Scientist: The target is pyrin domain-containing protein 1 from pit vipers (Crotalinae): MSVSVRDYIGKVLRDLTDDEFRRFKANLRDYQVGPGYENIPRGQLQNADALTVSDLLISYYCEDYAMEVASAVLMASNCMPQAQMLLGR

The starting antibody Fv, numbered sequentially along each chain, is: VH: QVQLVQSGAEMKKPGSSVKVSCKASGGSIDEDAIDWVRQAPGQGLEWMGGIILFFDIIKYAEKFQGRLTITADRATNTAYMELSSLRFEDTAIYYCARGSFDEESGRLRFYWGQGTLVTVSS VL: DIVMTQSPLSLPVTPGEPASISCRSNQSLNSDAAPLLLNWYLQRPGQSPQVLIYFLSLRQPGVPDRFSGSGSGTDFTLKISRVEAEDVGVYYCMQKAYGLYTFGPGTKVDIK

This is the structural model for those sequences.
Amino acid sequence: MSVSVRDYIGKVLRDLTDDEFRRFKANLRDYQVGPGYENIPRGQLQNADALTVSDLLISYYCEDYAMEVASAVLMASNCMPQAQMLLGR
Amino acid sequence: QVQLVQSGAEMKKPGSSVKVSCKASGGSIDEDAIDWVRQAPGQGLEWMGGIILFFDIIKYAEKFQGRLTITADRATNTAYMELSSLRFEDTAIYYCARGSFDEESGRLRFYWGQGTLVTVSS
Amino acid sequence: DIVMTQSPLSLPVTPGEPASISCRSNQSLNSDAAPLLLNWYLQRPGQSPQVLIYFLSLRQPGVPDRFSGSGSGTDFTLKISRVEAEDVGVYYCMQKAYGLYTFGPGTKVDIK
Repeated sequence: MSVSVRDYIGKVLRDLTDDEFRRFKANLRDYQVGPGYENIPRGQLQNADALTVSDLLISYYCEDYAMEVASAVLMASNCMPQAQMLLGR
Repeated sequence: QVQLVQSGAEMKKPGSSVKVSCKASGGSIDEDAIDWVRQAPGQGLEWMGGIILFFDIIKYAEKFQGRLTITADRATNTAYMELSSLRFEDTAIYYCARGSFDEESGRLRFYWGQGTLVTVSS
Repeated sequence: DIVMTQSPLSLPVTPGEPASISCRSNQSLNSDAAPLLLNWYLQRPGQSPQVLIYFLSLRQPGVPDRFSGSGSGTDFTLKISRVEAEDVGVYYCMQKAYGLYTFGPGTKVDIK
């Protein structure tokens, strides 16, 4: 039995509090991504729910980099256990 | 207590293959990522690849694509690497490494096997 | 490709004094404010490597607080506030980027 990266990130983000998720989206908007990648536009993030944000992460960054970006942004959003849980994957 | 125990040293000829095992105790490998890192004599560490059973993802460093196969057996809680078409420069100690998230502490813990010396000589 | 360098490659130390090891990437690893996927390892003579620091600055449980990690952009530092005899060995930095891991060449720390 395998779990998709998209669904796992979505589940982790859905379990955040409203304040944590709002901080996550704000920090994701401002996160300095690596060469060859672009930030997800604010307009796409503003009203996105957890699964939509996970879809956007995968679409912009593919599975491996999306996990790295999500972990880093969770850390920056003071969601330390969630950041480490993703990093352990 | 979590441990990673690797199979014993191997003497191999050029052109052959080697399969190294890494048995985990104290937890299921289904929950963790397992990585393989090697170290040639007098050299530094070199990442070879890894497996994440939770996602069914296997990644290989470009240098080893086509020669390295990483597998795992859930029933025996054991990960494997197999390196084919061995060359003299493949002489190294091969390590498995495991990162595990501890839900109680909310922190990652990292474990390394004892290493497996593979010597490639004619 | 990501290339990691370390400075110095050899570091003689006196117990009780501070030590500092630098690691540099040829590509930026983080934003200015965000934590980085950078780890530090110690390999003591005759032993397997062990993680000291992960996520740029987090110590693995059991690692003494005399070890600290910091940095941003392409430049990272491991500091030992007071070196002890047990700190002898080779220190490696490592970056995870795009699902791939790259180690630095190592810094050998020895007692003078």

Where do they meet?

Colleague: Mostly on the target's helices and both ends of its chain. Every binding verdict here comes from scoring predicted structures, so neither structures nor outcomes are measured. I'll label antibody residues heavy or light; the rest are the target's.

Scientist: The starting design is our reference. Heavy Phe54 packs against Val3, Tyr8 and Arg89, heavy Ile57 grazes Val5 and Glu63, and light Gly99's backbone hydrogen-bonds to Glu68. Suppose we change heavy phenylalanine 54 to methionine, heavy isoleucine 57 to leucine and light glycine 99 to serine. What happens?

Colleague: Probably little change in predicted binding, so the reference stays. Heavy Met54 keeps Tyr8 and a backbone bond to Val3, while heavy Leu57 and light Ser99 reach Asp64. Gains and losses may cancel.

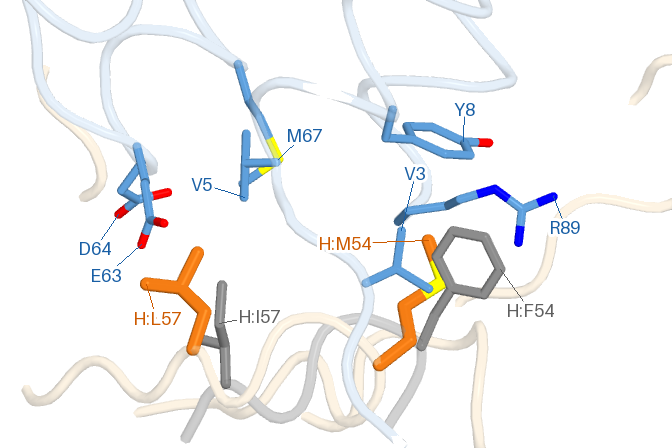
Heavy phenylalanine 54 to methionine and isoleucine 57 to leucine near target Val3, Tyr8 and Asp64, with old side chains gray, new ones orange and target residues blue. The close-ups each come from a single predicted structure, whose polar contacts are dashed; the text follows the consensus of the predictions, so the two can differ.

Scientist: Heavy Gly99 brushes Gly88, light Lys96 lies against Glu68, and light Tyr98 against Tyr37 and Tyr65. Is combining heavy glycine 99 to threonine, light lysine 96 to leucine and light tyrosine 98 to glycine an improvement?

Colleague: No, a large predicted regression, with no reliable placement on the target. Losing both a ring and a positive charge near acidic Glu68 could explain it.

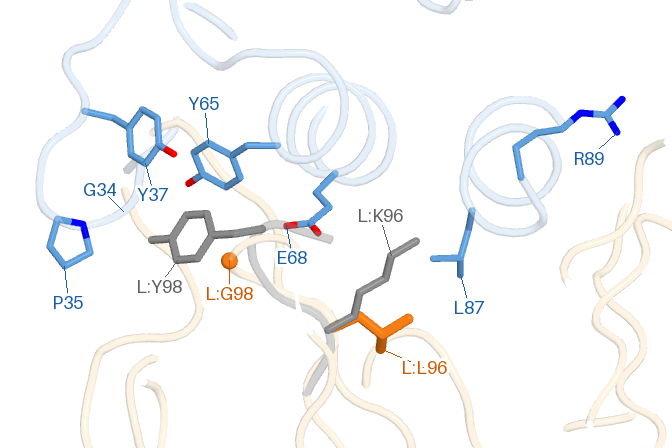
Light tyrosine 98 to glycine and lysine 96 to leucine, overlaid on the earlier pose near target Tyr37, Tyr65 and Glu68.

Scientist: Take heavy glycine 99 to threonine alone, beside Gly88. Stronger binder or weaker?

Colleague: Neither; it is predicted to bind equivalently. Threonine also just skims Gly88, which points to the light changes behind the previous loss.

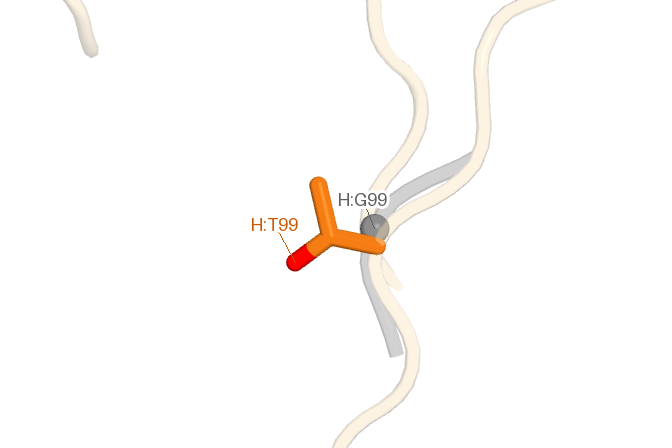
Heavy glycine 99 to threonine, with no target residue close enough to draw.

Scientist: Would light glycine 99 to serine alone, at that backbone bond to Glu68, bind weaker or stronger?

Colleague: Weaker, the prediction says. Serine keeps the bond and adds one to Asp64, but light Lys96 comes off Glu68 and light Phe55 off Ser71. A side chain here may nudge the loop, costing more than the new bond repays.

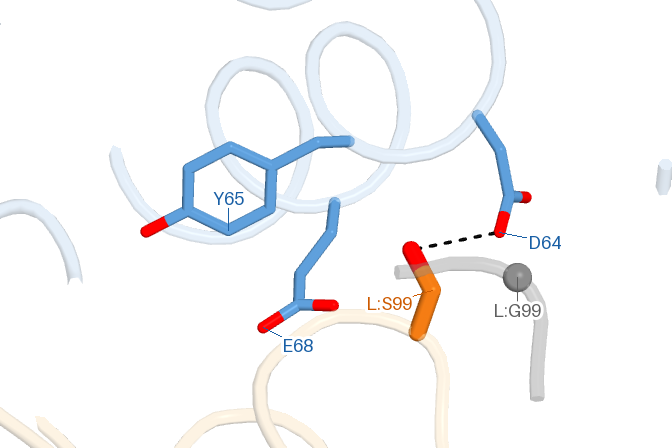
Light glycine 99 to serine beside target Asp64, Tyr65 and Glu68.

Scientist: Besides meeting Tyr37 and Tyr65, light Tyr98 bonds to Glu68 through its backbone. Which way does light tyrosine 98 to glycine alone push binding?

Colleague: Downward, in the model. Glycine only grazes Asp64 and Glu68, and light Lys96 loses Glu68. The ring probably both packs against the target's tyrosines and steadies its loop.

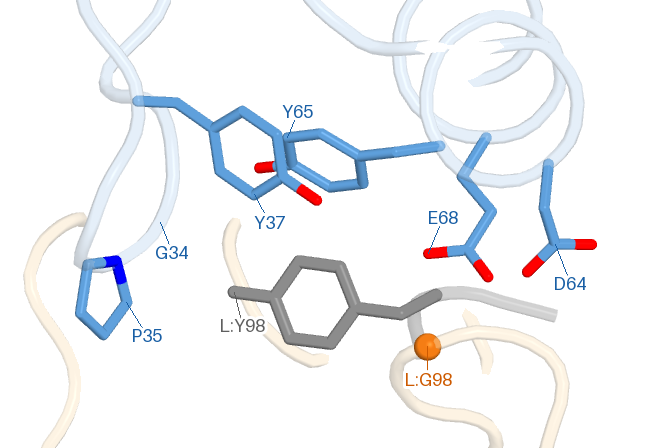
Light tyrosine 98 to glycine near target Tyr37, Tyr65 and Glu68.

Scientist: Heavy Phe55 nestles among Val3, Ser4, Val5, Tyr8, Met67 and Arg89, heavy Asp56 hydrogen-bonds to Ser2, and light Leu37 touches Glu68. True or false: heavy phenylalanine 55 to histidine, heavy aspartate 56 to glutamate and light leucine 37 to proline together weaken binding.

Colleague: True, predicted binding is far weaker, and no dependable pose emerges. Polar histidine may suit that largely hydrophobic patch poorly, and proline could distort its loop, but neither is tested alone.

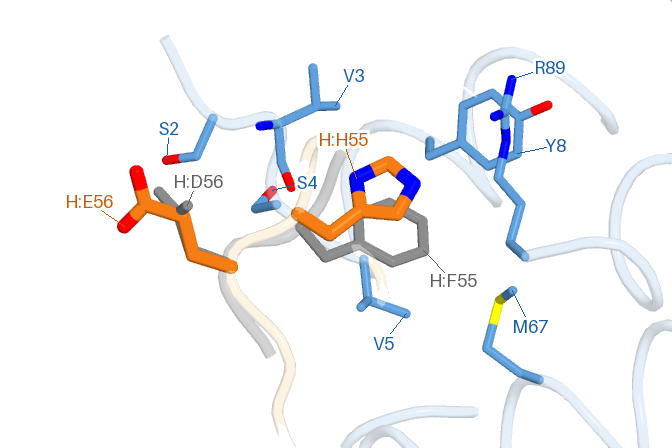
Heavy phenylalanine 55 to histidine and aspartate 56 to glutamate, overlaid on the earlier pose near target Ser2, Val5, Tyr8 and Met67.

Scientist: Heavy Leu108 rests on Gln84, Leu87 and Gly88, with a backbone bond to Gln84. Suppose we introduce heavy leucine 108 to valine?

Colleague: Little change is expected. Valine gives up Gln84 but still covers Leu87 and Gly88, so a shorter hydrophobic side chain seems sufficient.

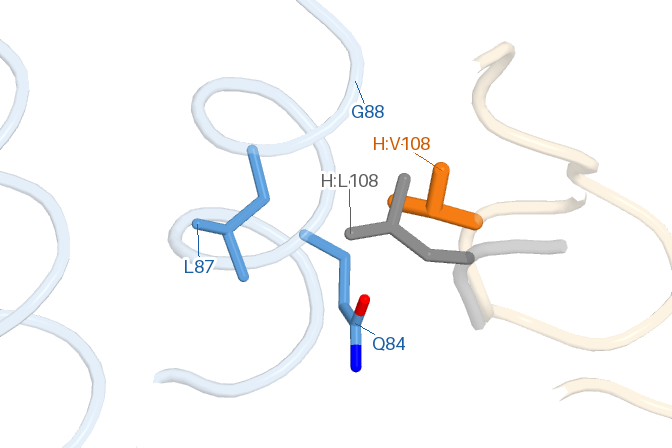
Heavy leucine 108 to valine beside target Gln84, Leu87 and Gly88.

Scientist: Light Ser31 touches Tyr31 and Gln32. Does light serine 31 to alanine improve binding?

Colleague: No; predicted binding is neither better nor worse. Alanine makes no lasting contact, suggesting that this edge contributes little.

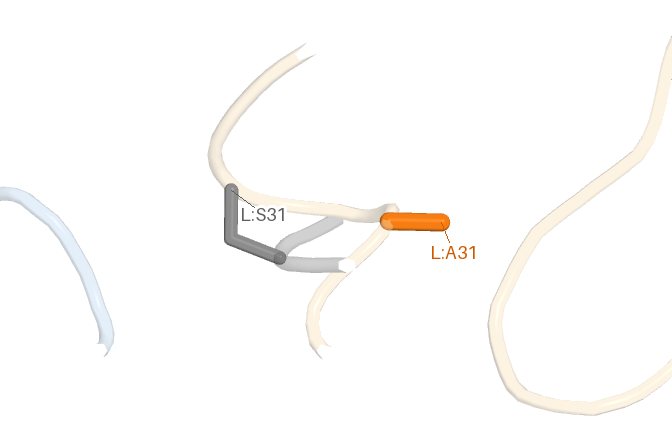
Light serine 31 to alanine, with the old binder overlaid on the new pose and no target residue close enough to draw.

Scientist: Consider heavy phenylalanine 54 to methionine alone, where the ring meets Val3, Tyr8 and Arg89. Stronger or weaker?

Colleague: A stronger binder, by prediction, and it becomes the reference. Methionine keeps the backbone bond to Val3 and packs on Val3 and Tyr8, though not Arg89 here. Its flexibility may allow an easier fit, but the contacts don't explain the gain. Light Ser99 may have masked it earlier.

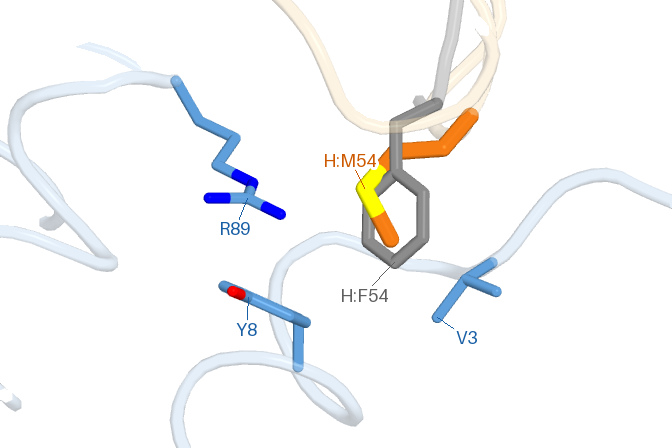
Heavy phenylalanine 54 to methionine near target Val3, Tyr8 and Arg89.

Scientist: In this reference, heavy Ile52 packs against Arg89, heavy Gly106 skims Pro81 and Gln84, and light Ala34 has no persistent contact. Would heavy isoleucine 52 to arginine, heavy glycine 106 to leucine and light alanine 34 to arginine together bind weaker or stronger?

Colleague: Stronger, the model suggests, and all three enter the reference. Heavy Arg52 still lies along Arg89, heavy Leu106 packs on Pro81, and light Arg34 brushes the loop from Tyr31 to Pro35. Heavy Glu103 gains a salt bridge to Arg89, though heavy Phe101 leaves Pro81. The new packing and charge pairing may help, but no single change can take the credit.

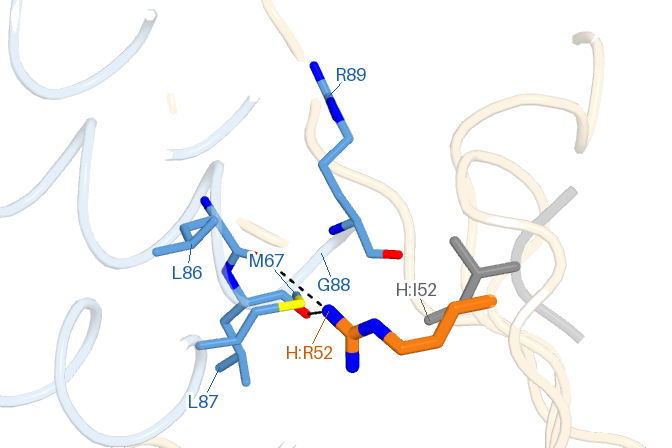
Heavy isoleucine 52 to arginine near target Met67, Leu87 and Arg89.

Scientist: Heavy Leu108 now contacts Gln84 and Leu87. In which direction does heavy leucine 108 to tyrosine push binding?

Colleague: Downward, as computed. Tyrosine covers Leu87 and Gly88 and hydrogen-bonds to Arg89's backbone, but loses Gln84, while heavy Glu31 loses its salt bridge to Arg89. Valine loses Gln84 without penalty, so I suspect the bulky ring disturbs the target's tail.

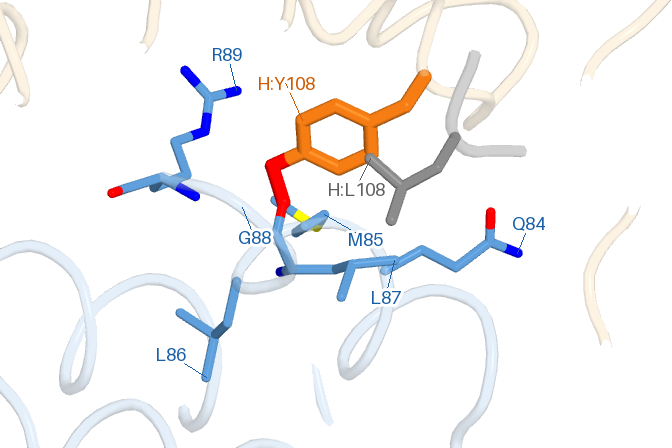
Heavy leucine 108 to tyrosine beside target Gln84, Leu87, Gly88 and Arg89.

Scientist: Light Ser31 now only grazes Gln32. True or false: light serine 31 to asparagine weakens binding.

Colleague: False; predicted binding barely shifts, despite packing and a hydrogen bond with Gln32. A bond at the edge may merely replace one with water.

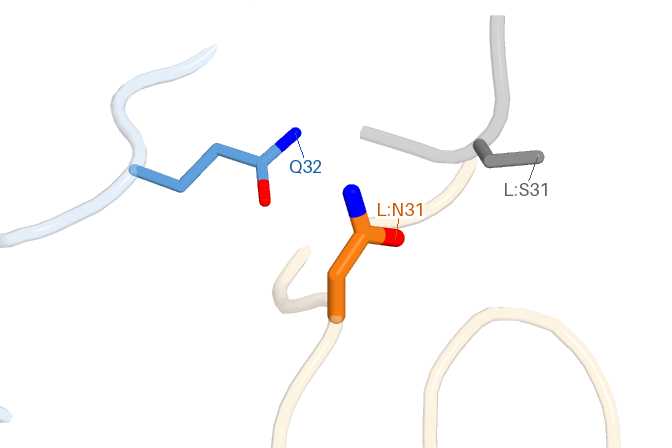
Light serine 31 to asparagine beside target Gln32, with the old binder overlaid on the new pose.

Scientist: Suppose we put heavy leucine 108 to valine into this reference, against Gln84 and Leu87?

Colleague: Again, little predicted change. This time valine keeps both contacts and the backbone bond, and adds Gly88, while heavy Glu103 loses its salt bridge. Either aliphatic side chain seems to fit.

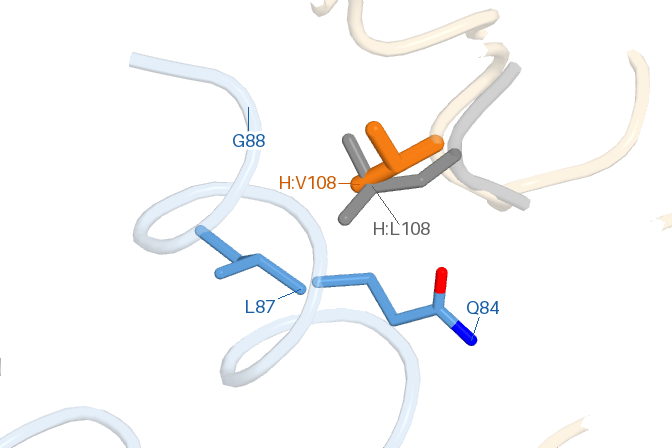
Heavy leucine 108 to valine near target Gln84, Leu87 and Gly88.

Scientist: Light Leu36 has no consistent target contact. Is light leucine 36 to tyrosine an improvement?

Colleague: No; predicted binding is about level. The ring reaches Ala72 and Met75, but light Phe55 loses Ser71 and heavy Leu108 loses Leu87, perhaps an even trade.

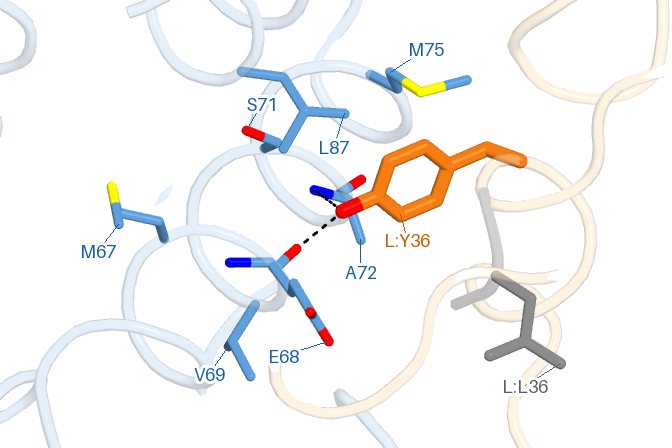
Light leucine 36 to tyrosine near target Ala72 and Met75, with the old binder overlaid on the new pose.

Scientist: Heavy Asp32 brushes Gly88 and Arg89, heavy Leu108 holds Gln84 and Leu87, and light Gly99 bonds to Glu68. With heavy aspartate 32 to serine, heavy leucine 108 to glycine and light glycine 99 to isoleucine, is the binder stronger or weaker?

Colleague: Far weaker, by prediction. Heavy Ser32 only skims Gly88, and heavy Gly108 hardly reaches Gln84 or Leu87. Light Ile99 keeps its bond and packs on Asp64 and Tyr65, but heavy Glu103's salt bridge and heavy Leu106's contact with Pro81 disappear. Lost packing, lost charge and a crowded light loop could all contribute.

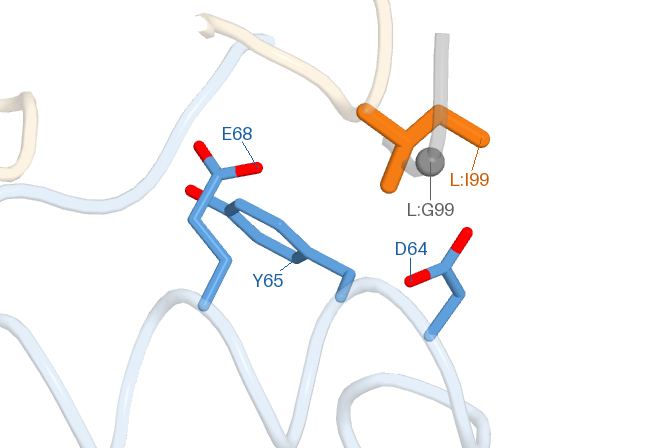
Light glycine 99 to isoleucine beside target Asp64, Tyr65 and Glu68.

Scientist: Which design comes out best?

Colleague: The one with heavy Arg52, Met54 and Leu106 and light Arg34. It has a confidently modelled interface and is predicted to bind far better than the start: VH: QVQLVQSGAEMKKPGSSVKVSCKASGGSIDEDAIDWVRQAPGQGLEWMGGIRLMFDIIKYAEKFQGRLTITADRATNTAYMELSSLRFEDTAIYYCARGSFDEESLRLRFYWGQGTLVTVSS VL: DIVMTQSPLSLPVTPGEPASISCRSNQSLNSDARPLLLNWYLQRPGQSPQVLIYFLSLRQPGVPDRFSGSGSGTDFTLKISRVEAEDVGVYYCMQKAYGLYTFGPGTKVDIK

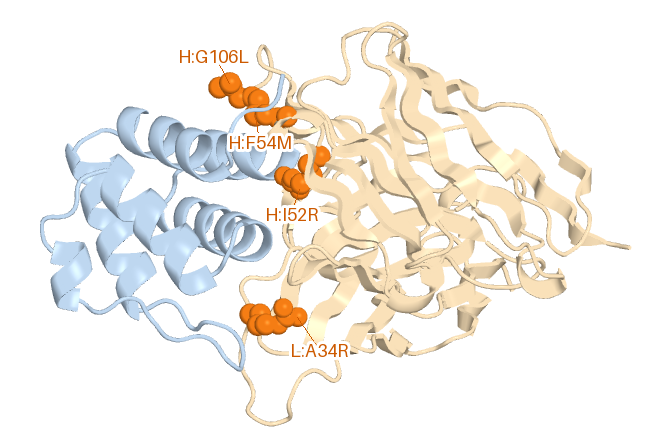
The final complex, with target pale blue, binder pale orange and side chains differing from the start as orange spheres.

Scientist: What does this target want from a binder?

Colleague: The predictions favor hydrophobic packing supported by charge pairs. Around Val3, Val5 and Tyr8, that means methionine at heavy 54 beside phenylalanine at heavy 55. Gln84 and Leu87 suit leucine or valine at heavy 108, with light Tyr54 and Phe55 alongside, though those two are never varied. Light 98 needs its ring against Tyr37 and Tyr65, and light 99 does best as glycine by Glu68. Heavy Glu31 and Glu103 pair with Arg89, and heavy Lys59 with Asp64. Heavy Arg52, heavy Leu106 and light Arg34 are favored only as a set.

The predictions argue against tyrosine at heavy 108, stripping light 98, or adding a side chain at light 99. Extra contacts from light 31 or 36 bring no predicted gain.